# Reshaping a minibinder's interface with an FkbM methyltransferase domain protein

The target, a methyltransferase FkbM domain-containing protein from Actinomycetes: MTRIREKLGHTLALAQSIGLSAALNLVGRRALGISRPVTVRCGPHRLTVRPADSDPFVLAQIFTEQEYDAHPFWSDRLNALAARVVAAGGVPVIIDAGANVGYSALYLADRFPDARILAVEPDAACVAMIERNCEANPRITPVHAALWSHGNGVNLQVDGEGSWANRVTDAGDTPSVTLEALLRQIPDAVPFVLKLDIEGAESQVCQSSSDAVASFACIMIEPHDWMLPGSGGLAPLYDAVAGKKMDTLIRDETLMLFDCAMTEDLAPTAASAR

The starting 70-residue minibinder: MERKFKLGDKEYTLEELLEYLKEQLPNVDPEKAEDFLNSMLEVGLAVNGEVTDEFVKAYFENTEEFKKDI

Co-folded model of the target and the binder:
Amino acid sequence: MTRIREKLGHTLALAQSIGLSAALNLVGRRALGISRPVTVRCGPHRLTVRPADSDPFVLAQIFTEQEYDAHPFWSDRLNALAARVVAAGGVPVIIDAGANVGYSALYLADRFPDARILAVEPDAACVAMIERNCEANPRITPVHAALWSHGNGVNLQVDGEGSWANRVTDAGDTPSVTLEALLRQIPDAVPFVLKLDIEGAESQVCQSSSDAVASFACIMIEPHDWMLPGSGGLAPLYDAVAGKKMDTLIRDETLMLFDCAMTEDLAPTAASAR
Amino acid sequence: MERKFKLGDKEYTLEELLEYLKEQLPNVDPEKAEDFLNSMLEVGLAVNGEVTDEFVKAYFENTEEFKKDI
Repeated sequence: MTRIREKLGHTLALAQSIGLSAALNLVGRRALGISRPVTVRCGPHRLTVRPADSDPFVLAQIFTEQEYDAHPFWSDRLNALAARVVAAGGVPVIIDAGANVGYSALYLADRFPDARILAVEPDAACVAMIERNCEANPRITPVHAALWSHGNGVNLQVDGEGSWANRVTDAGDTPSVTLEALLRQIPDAVPFVLKLDIEGAESQVCQSSSDAVASFACIMIEPHDWMLPGSGGLAPLYDAVAGKKMDTLIRDETLMLFDCAMTEDLAPTAASAR
Repeated sequence: MERKFKLGDKEYTLEELLEYLKEQLPNVDPEKAEDFLNSMLEVGLAVNGEVTDEFVKAYFENTEEFKKDI
């Protein structure tokens, strides 16, 4: 009974974004053990979906539940900020850390048309999917790396038993990159939106790159404290933004922080409210 | 007594739909096939209050696609 209700809810969530037939196809492939990827239409996007992996759940999370939807007040202010940055000759940069198969990068690219997006993902199979799903959008650049405190490579445990950040060790074969190095890849980069969904590495990144983290107009972070209770995983984030006037929004499992000072002279226009 | 599922002129029982799935996908675990069919029926009922011709059409079309990819 509970299993059937969970499948029903997931199938209906998928159907909202990709239609009933495609949703039944994906759920059926997963249930029947058919792992071959399929292509579905989701709004303007043609998405490759691996039925046996997390892909269908990520699709519903991003496009149906709209986990990264920043309340209209903030979406309009952020887009006004991005326009100001472009007018001044800068490039608004989104760092999509933990980009998985690229669905969040596509979502953010739709929402912030002036921004350049670095889709950072340590898993090579996921990076191949980002390349495939995002190939039509030149504003999205895949980066095969773990976002981390240094660029010397890390070792990630791939068996998926808890936070991958707690399984990270130095001297591994997985590339790593700092937040500062990512921003340096784009000439005239202006930190715009930082999305952190990196399985517990959030604490390390916020501690090691606190000034860079604090320079973003919007921080979207999925807390993973439940994986290691008592660790205070978000304390470095709170320290990094201490003393700044920040608005907070919680959407599902994502905490969003907005720098009020960077946008206080920007207001939604009547045209943008339509 | 037994629920019938229509597609055009033809009618099918639940058992006939399950047998079709098993015949088209002989390498699939029969229990997984039955669980899938029951899950699809639950979705069809939730969407429209009844299992429609469109649902039955999707079932057959999806099964043909599954066959290609096994």

The site is a largely hydrophobic helical surface. Binder helix 2 lies against target I4, L8, T11, L24, G28 and L32. Helix 3 runs from target S21 and N25 past target R29 toward a loop bearing target I34 and R36. Residues belong to the binder unless identified as the target's.

All structures and shifts in binding described here come from computation, not measurement. Each candidate is built from and compared with the current lead, initially the starting design.

## The middle of helix 2 and the face of helix 3

The first candidate, S39L+A58E, has higher predicted affinity. S39 only grazes target K7, whereas leucine rests against both target K7 and V27, plausibly because it suits the valine and the lysine's hydrocarbon stem. E58 keeps alanine's contact with target S21 and adds a hydrogen bond, although N62 loses its bond to that serine's backbone. Either substitution could supply the gain, and both enter the current lead.

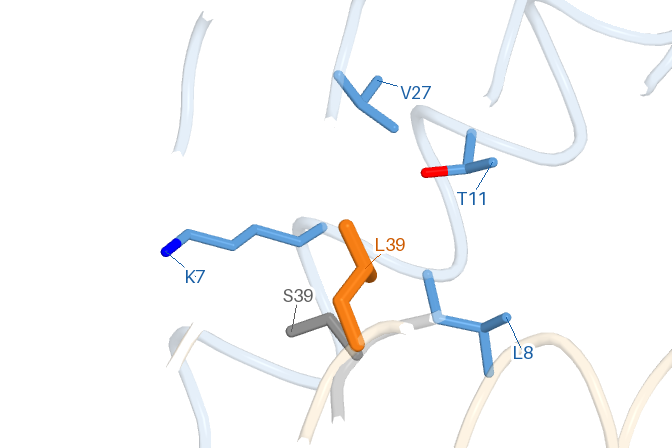
S39L is shown beside target K7, L8, T11 and V27, with the old side chain gray, the new one orange and target residues blue. Here and below, any dashes link polar atoms that lie close in one sampled model; the description keeps to bonds found in a majority of the models.

F36L+E65D is expected to reduce affinity sharply. In the current lead, F36 covers target G28 and L32, while E65 forms a hydrogen bond with target N25 and a salt bridge with target R29. The candidate cannot be placed reliably, so its contacts are unknown. Leucine may cover the exposed backbone at glycine less well than a flat ring, and aspartate may fall short of glutamate's partners.

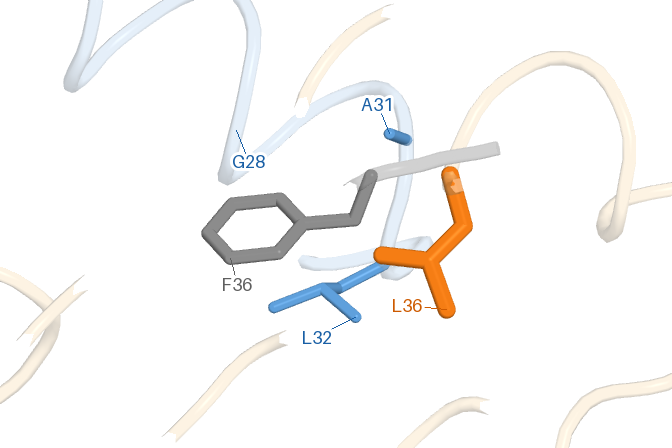
F36L is shown with target G28, A31 and L32.

With N38V+F66H, predicted affinity is much lower. N38 merely brushes target I4, but F66 nestles among target N25, G28, R29, L32 and I34. No dependable binding arrangement emerges. Putting a smaller, more polar histidine into that broad contact seems the likelier cause, though the pair is not separated.

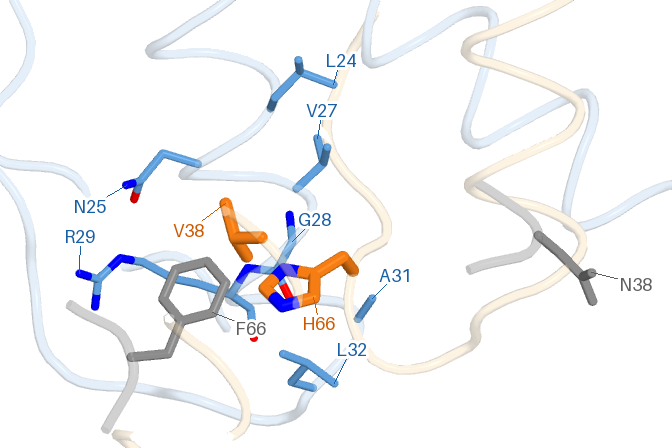
F66H+N38V is overlaid on the earlier design's pose, near target residues including N25, G28, R29 and L32.

## Position 62 and the start of helix 2

K32A+N62L is expected to enhance affinity greatly. N62 hydrogen-bonds to target N25; leucine gives up that bond but lies against both target L24 and N25. K32 leans on target L32, while alanine only skims target A31 and L32. Elsewhere, E65 loses its hydrogen bond to target N25, and D69 settles against target R29. Extending the hydrophobic surface may be worth more than these hydrogen bonds, which must compete with water. Both substitutions join the current lead.

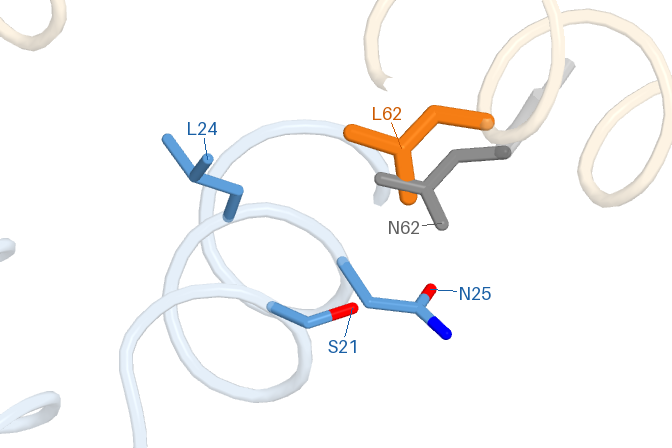
N62L is shown with target S21, L24 and N25.

Predicted affinity is far lower for A33I+L62N. Position 33 has only a glancing contact with target L32 either way. The hydrogen bonds from N62 and E65 to target N25 return, but positions 62 and 40 both lose their packing against target L24, as does D69 against target R29. This reversal supports a preference for leucine at 62, although the bulkier I33 could also disturb the binder.

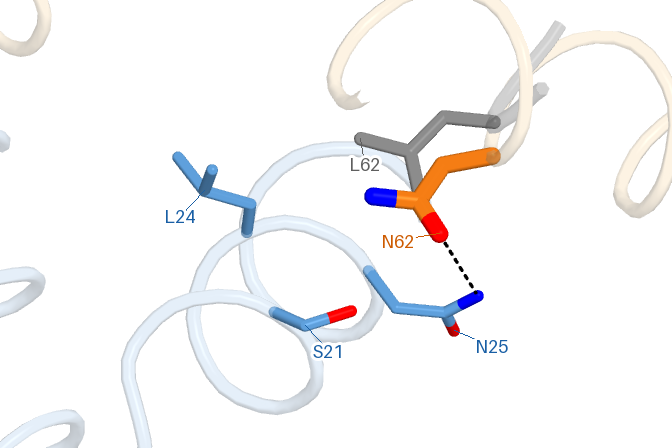
L62N is shown with target S21, L24 and N25.

## Around target G28 and L32

Y20K+F36Y gives lower predicted affinity. Position 20, in helix 1, makes no lasting target contact with either side chain. Y36 still covers target G28 and L32, but its surroundings shift: L25 replaces V28 against target L32, L39 loses target L8, and M40 loses target L24. The added hydroxyl may be awkward to accommodate, or Y20K may alter how the binder's helices fit together.

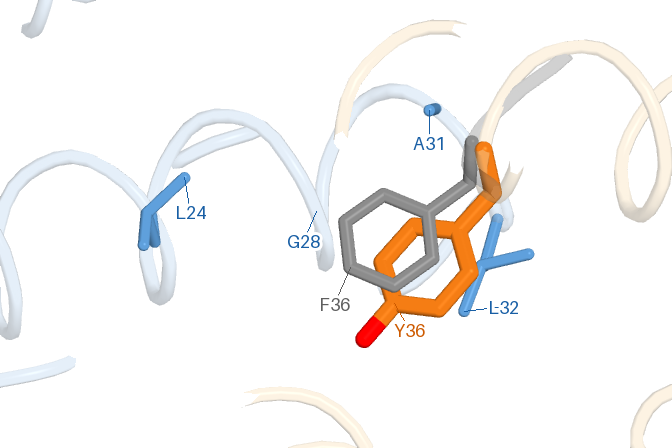
F36Y is shown with target L24, G28, A31 and L32.

For A32K+F36Y, a large reduction in affinity is expected. A32 and F36 both border target L32 in the current lead, but this candidate yields no trustworthy complex for comparison. Lysine at 32 was compatible with the starting interface, so it seems unlikely to prevent docking alone, though it may add to a cost from tyrosine.

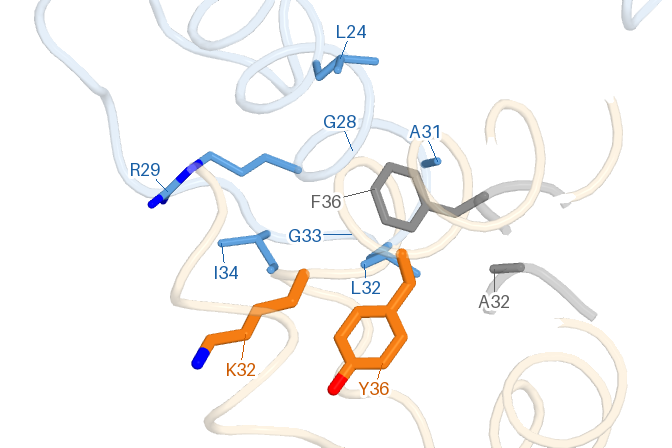
F36Y+A32K is overlaid on the earlier design's pose, near target residues including G28, A31, L32 and I34.

F36Y+T63V comes out with much lower predicted affinity. T63, in helix 3, has no persistent target contact, and the candidate's placement is uncertain, so contacts cannot explain the size of the drop. Tyrosine at 36 is the common thread in these losses, but their differing sizes suggest that its partners matter too.

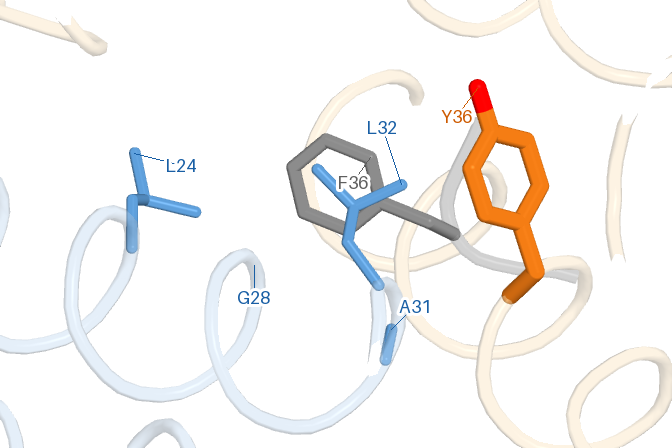
F36Y is drawn among target L24, G28, A31 and L32.

## The later turns of helix 2

A32K+E42A is expected to reduce affinity substantially. E42 lies against target I4, presumably through the carbon portion of its side chain, and A32 lightly touches target A31 and L32. The new contacts cannot be assigned. Alanine may be too short to reach target I4, while restoring K32 may undo part of the earlier gain.

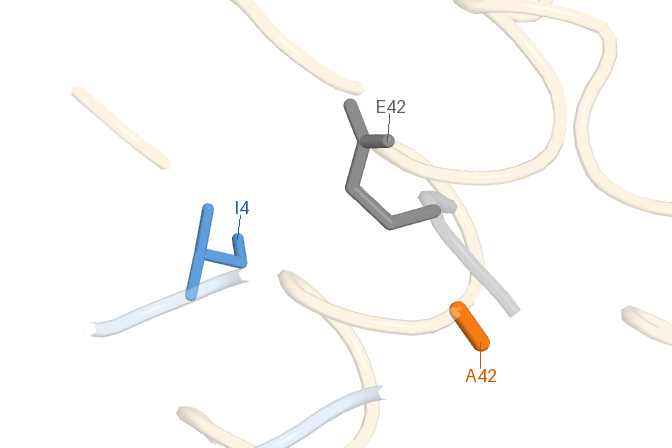
E42A is overlaid on the earlier design's pose beside target I4.

Predicted affinity is far lower with E42F+F66W. Both substitutions enlarge existing contact residues, one facing target I4 and the other the patch around target G28 and R29. Without a reliable model of the complex, crowding is only an inference: tryptophan may not fit where phenylalanine does. Phenylalanine at 42 also removes a charge that may suit a partly exposed position.

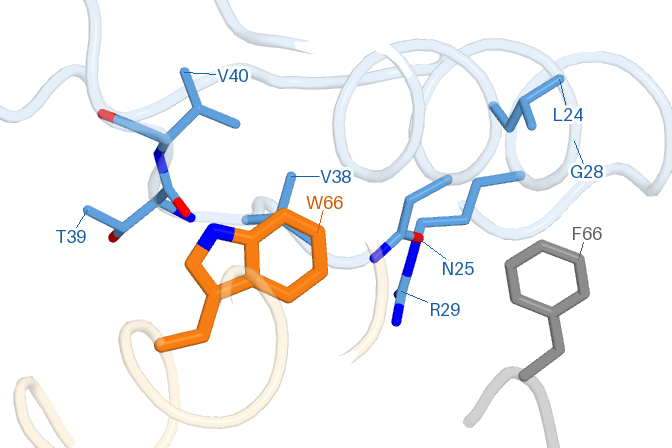
F66W is overlaid on the earlier design's pose, near target residues including L24, N25, G28 and R29.

V43M+L62P is expected to reduce affinity markedly. V43 sits in a cluster of target L8, T11, L20 and L24, and L62 meets target L24 and N25. The candidate has no well-defined position on the target. Proline lacks the backbone NH needed for helical hydrogen bonding and probably distorts helix 3, so little can be concluded about methionine at 43.

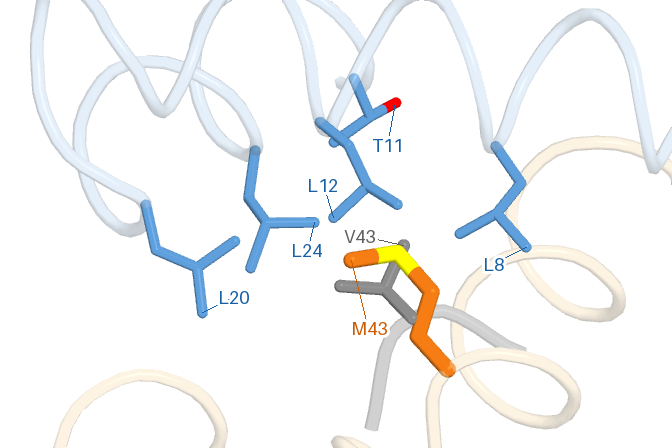
V43M is shown with target L8, T11, L12, L20 and L24.

## Along both helices to the C-terminus

E58A+I70L leaves predicted affinity essentially unchanged, and the current lead is retained. Alanine gives up the hydrogen bond to target S21, leucine takes over isoleucine's contact with target I34, and D69 no longer packs against target R29. The E58 bond therefore looks dispensable, unless I70L compensates. This hints that S39L contributes more to the first candidate's gain.

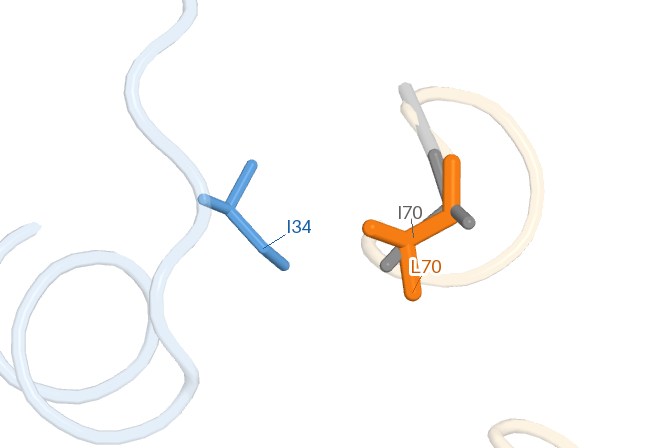
I70L is shown beside target I34.

For F36Y+L39V, predicted affinity is lower. Y36 retains target G28 and L32, but the shorter V39 reaches only target V27, losing target K7 and L8. M40 also loses target L24, E58 its bond to target S21, and D69 its packing with target R29. New salt bridges join E31 to target R3 and D35 to target K7, and N38 meets target I4. These additions apparently cannot repay the losses, perhaps because water weakens exposed charge pairs.

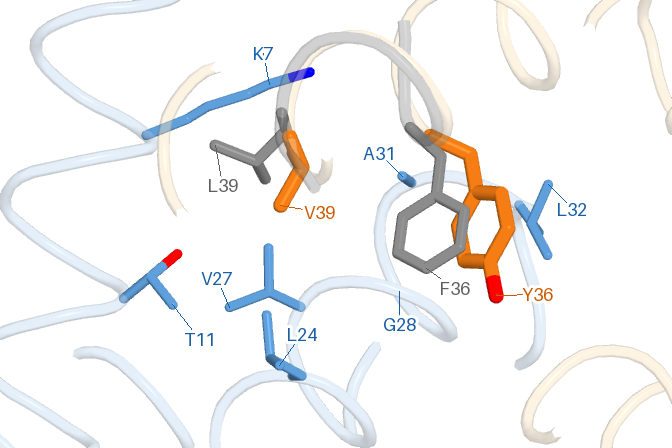
L39V+F36Y is shown with target residues including K7, V27, G28 and L32.

L62T+D69Q is expected to reduce affinity by a wide margin. In the current lead, L62 contacts target L24 and N25, and D69 forms salt bridges with target R29 and R36. The candidate's interface is unresolved, but both changes have plausible costs. Neutral glutamine cannot balance the arginines' charge, and threonine is smaller, more polar and less helix-friendly than leucine.

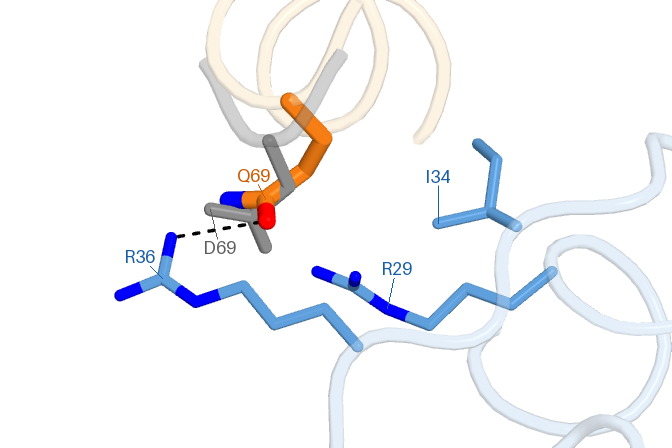
D69Q is shown with target R29, I34 and R36.

E42M+V47T has much lower predicted affinity. Beforehand, E42 touches target I4 and V47 rests on target L20; afterward, no credible arrangement is found. Threonine resembles valine in shape but would present a hydroxyl to a hydrophobic neighbor. Losing glutamate at 42 may also matter, as every candidate that replaces it fares poorly.

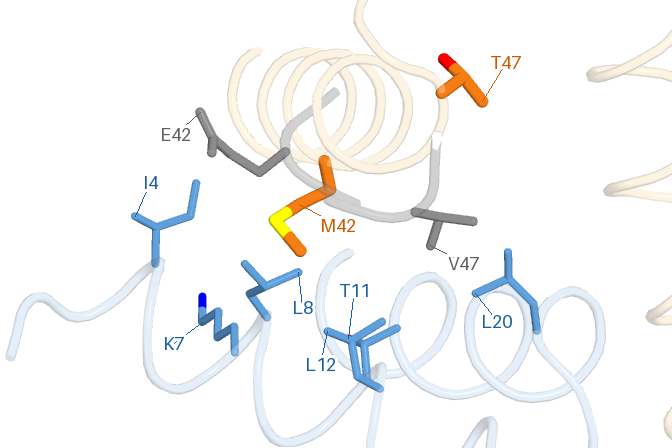
E42M+V47T is overlaid on the earlier design's pose, near target residues including I4, L8 and L20.

## The whole interface

The best design overall carries K32A+S39L+A58E+N62L, and its predicted affinity is far higher than the starting design's. Its complex is modelled with confidence.

Its sequence: MERKFKLGDKEYTLEELLEYLKEQLPNVDPEAAEDFLNLMLEVGLAVNGEVTDEFVKEYFELTEEFKKDI

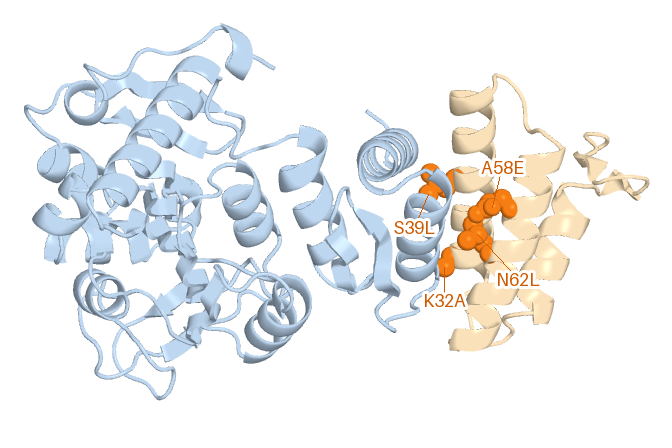
The final complex shows the target in pale blue and the binder in pale orange, with side chains that differ from the start as orange spheres.

The predictions favor a continuous hydrophobic face across helices 2 and 3, although paired substitutions make each position's preference an inference. Phenylalanines at 36 and 66 cover target G28 and L32. Leucine at 39 spans target K7, L8 and V27, while leucine at 62 joins M40, V43 and F55 around target L24. V47 extends this face to target L20.

At the margins, the predictions favor keeping aspartate at 69 beside target R29 and R36, glutamate at 42 and, tentatively, alanine at 32. Positions 58 and 70 appear more forgiving. The results argue against resizing or adding polarity to the phenylalanines, shortening L39, placing polar residues or proline at 62, and trading hydrophobic packing for extra hydrogen bonds or salt bridges.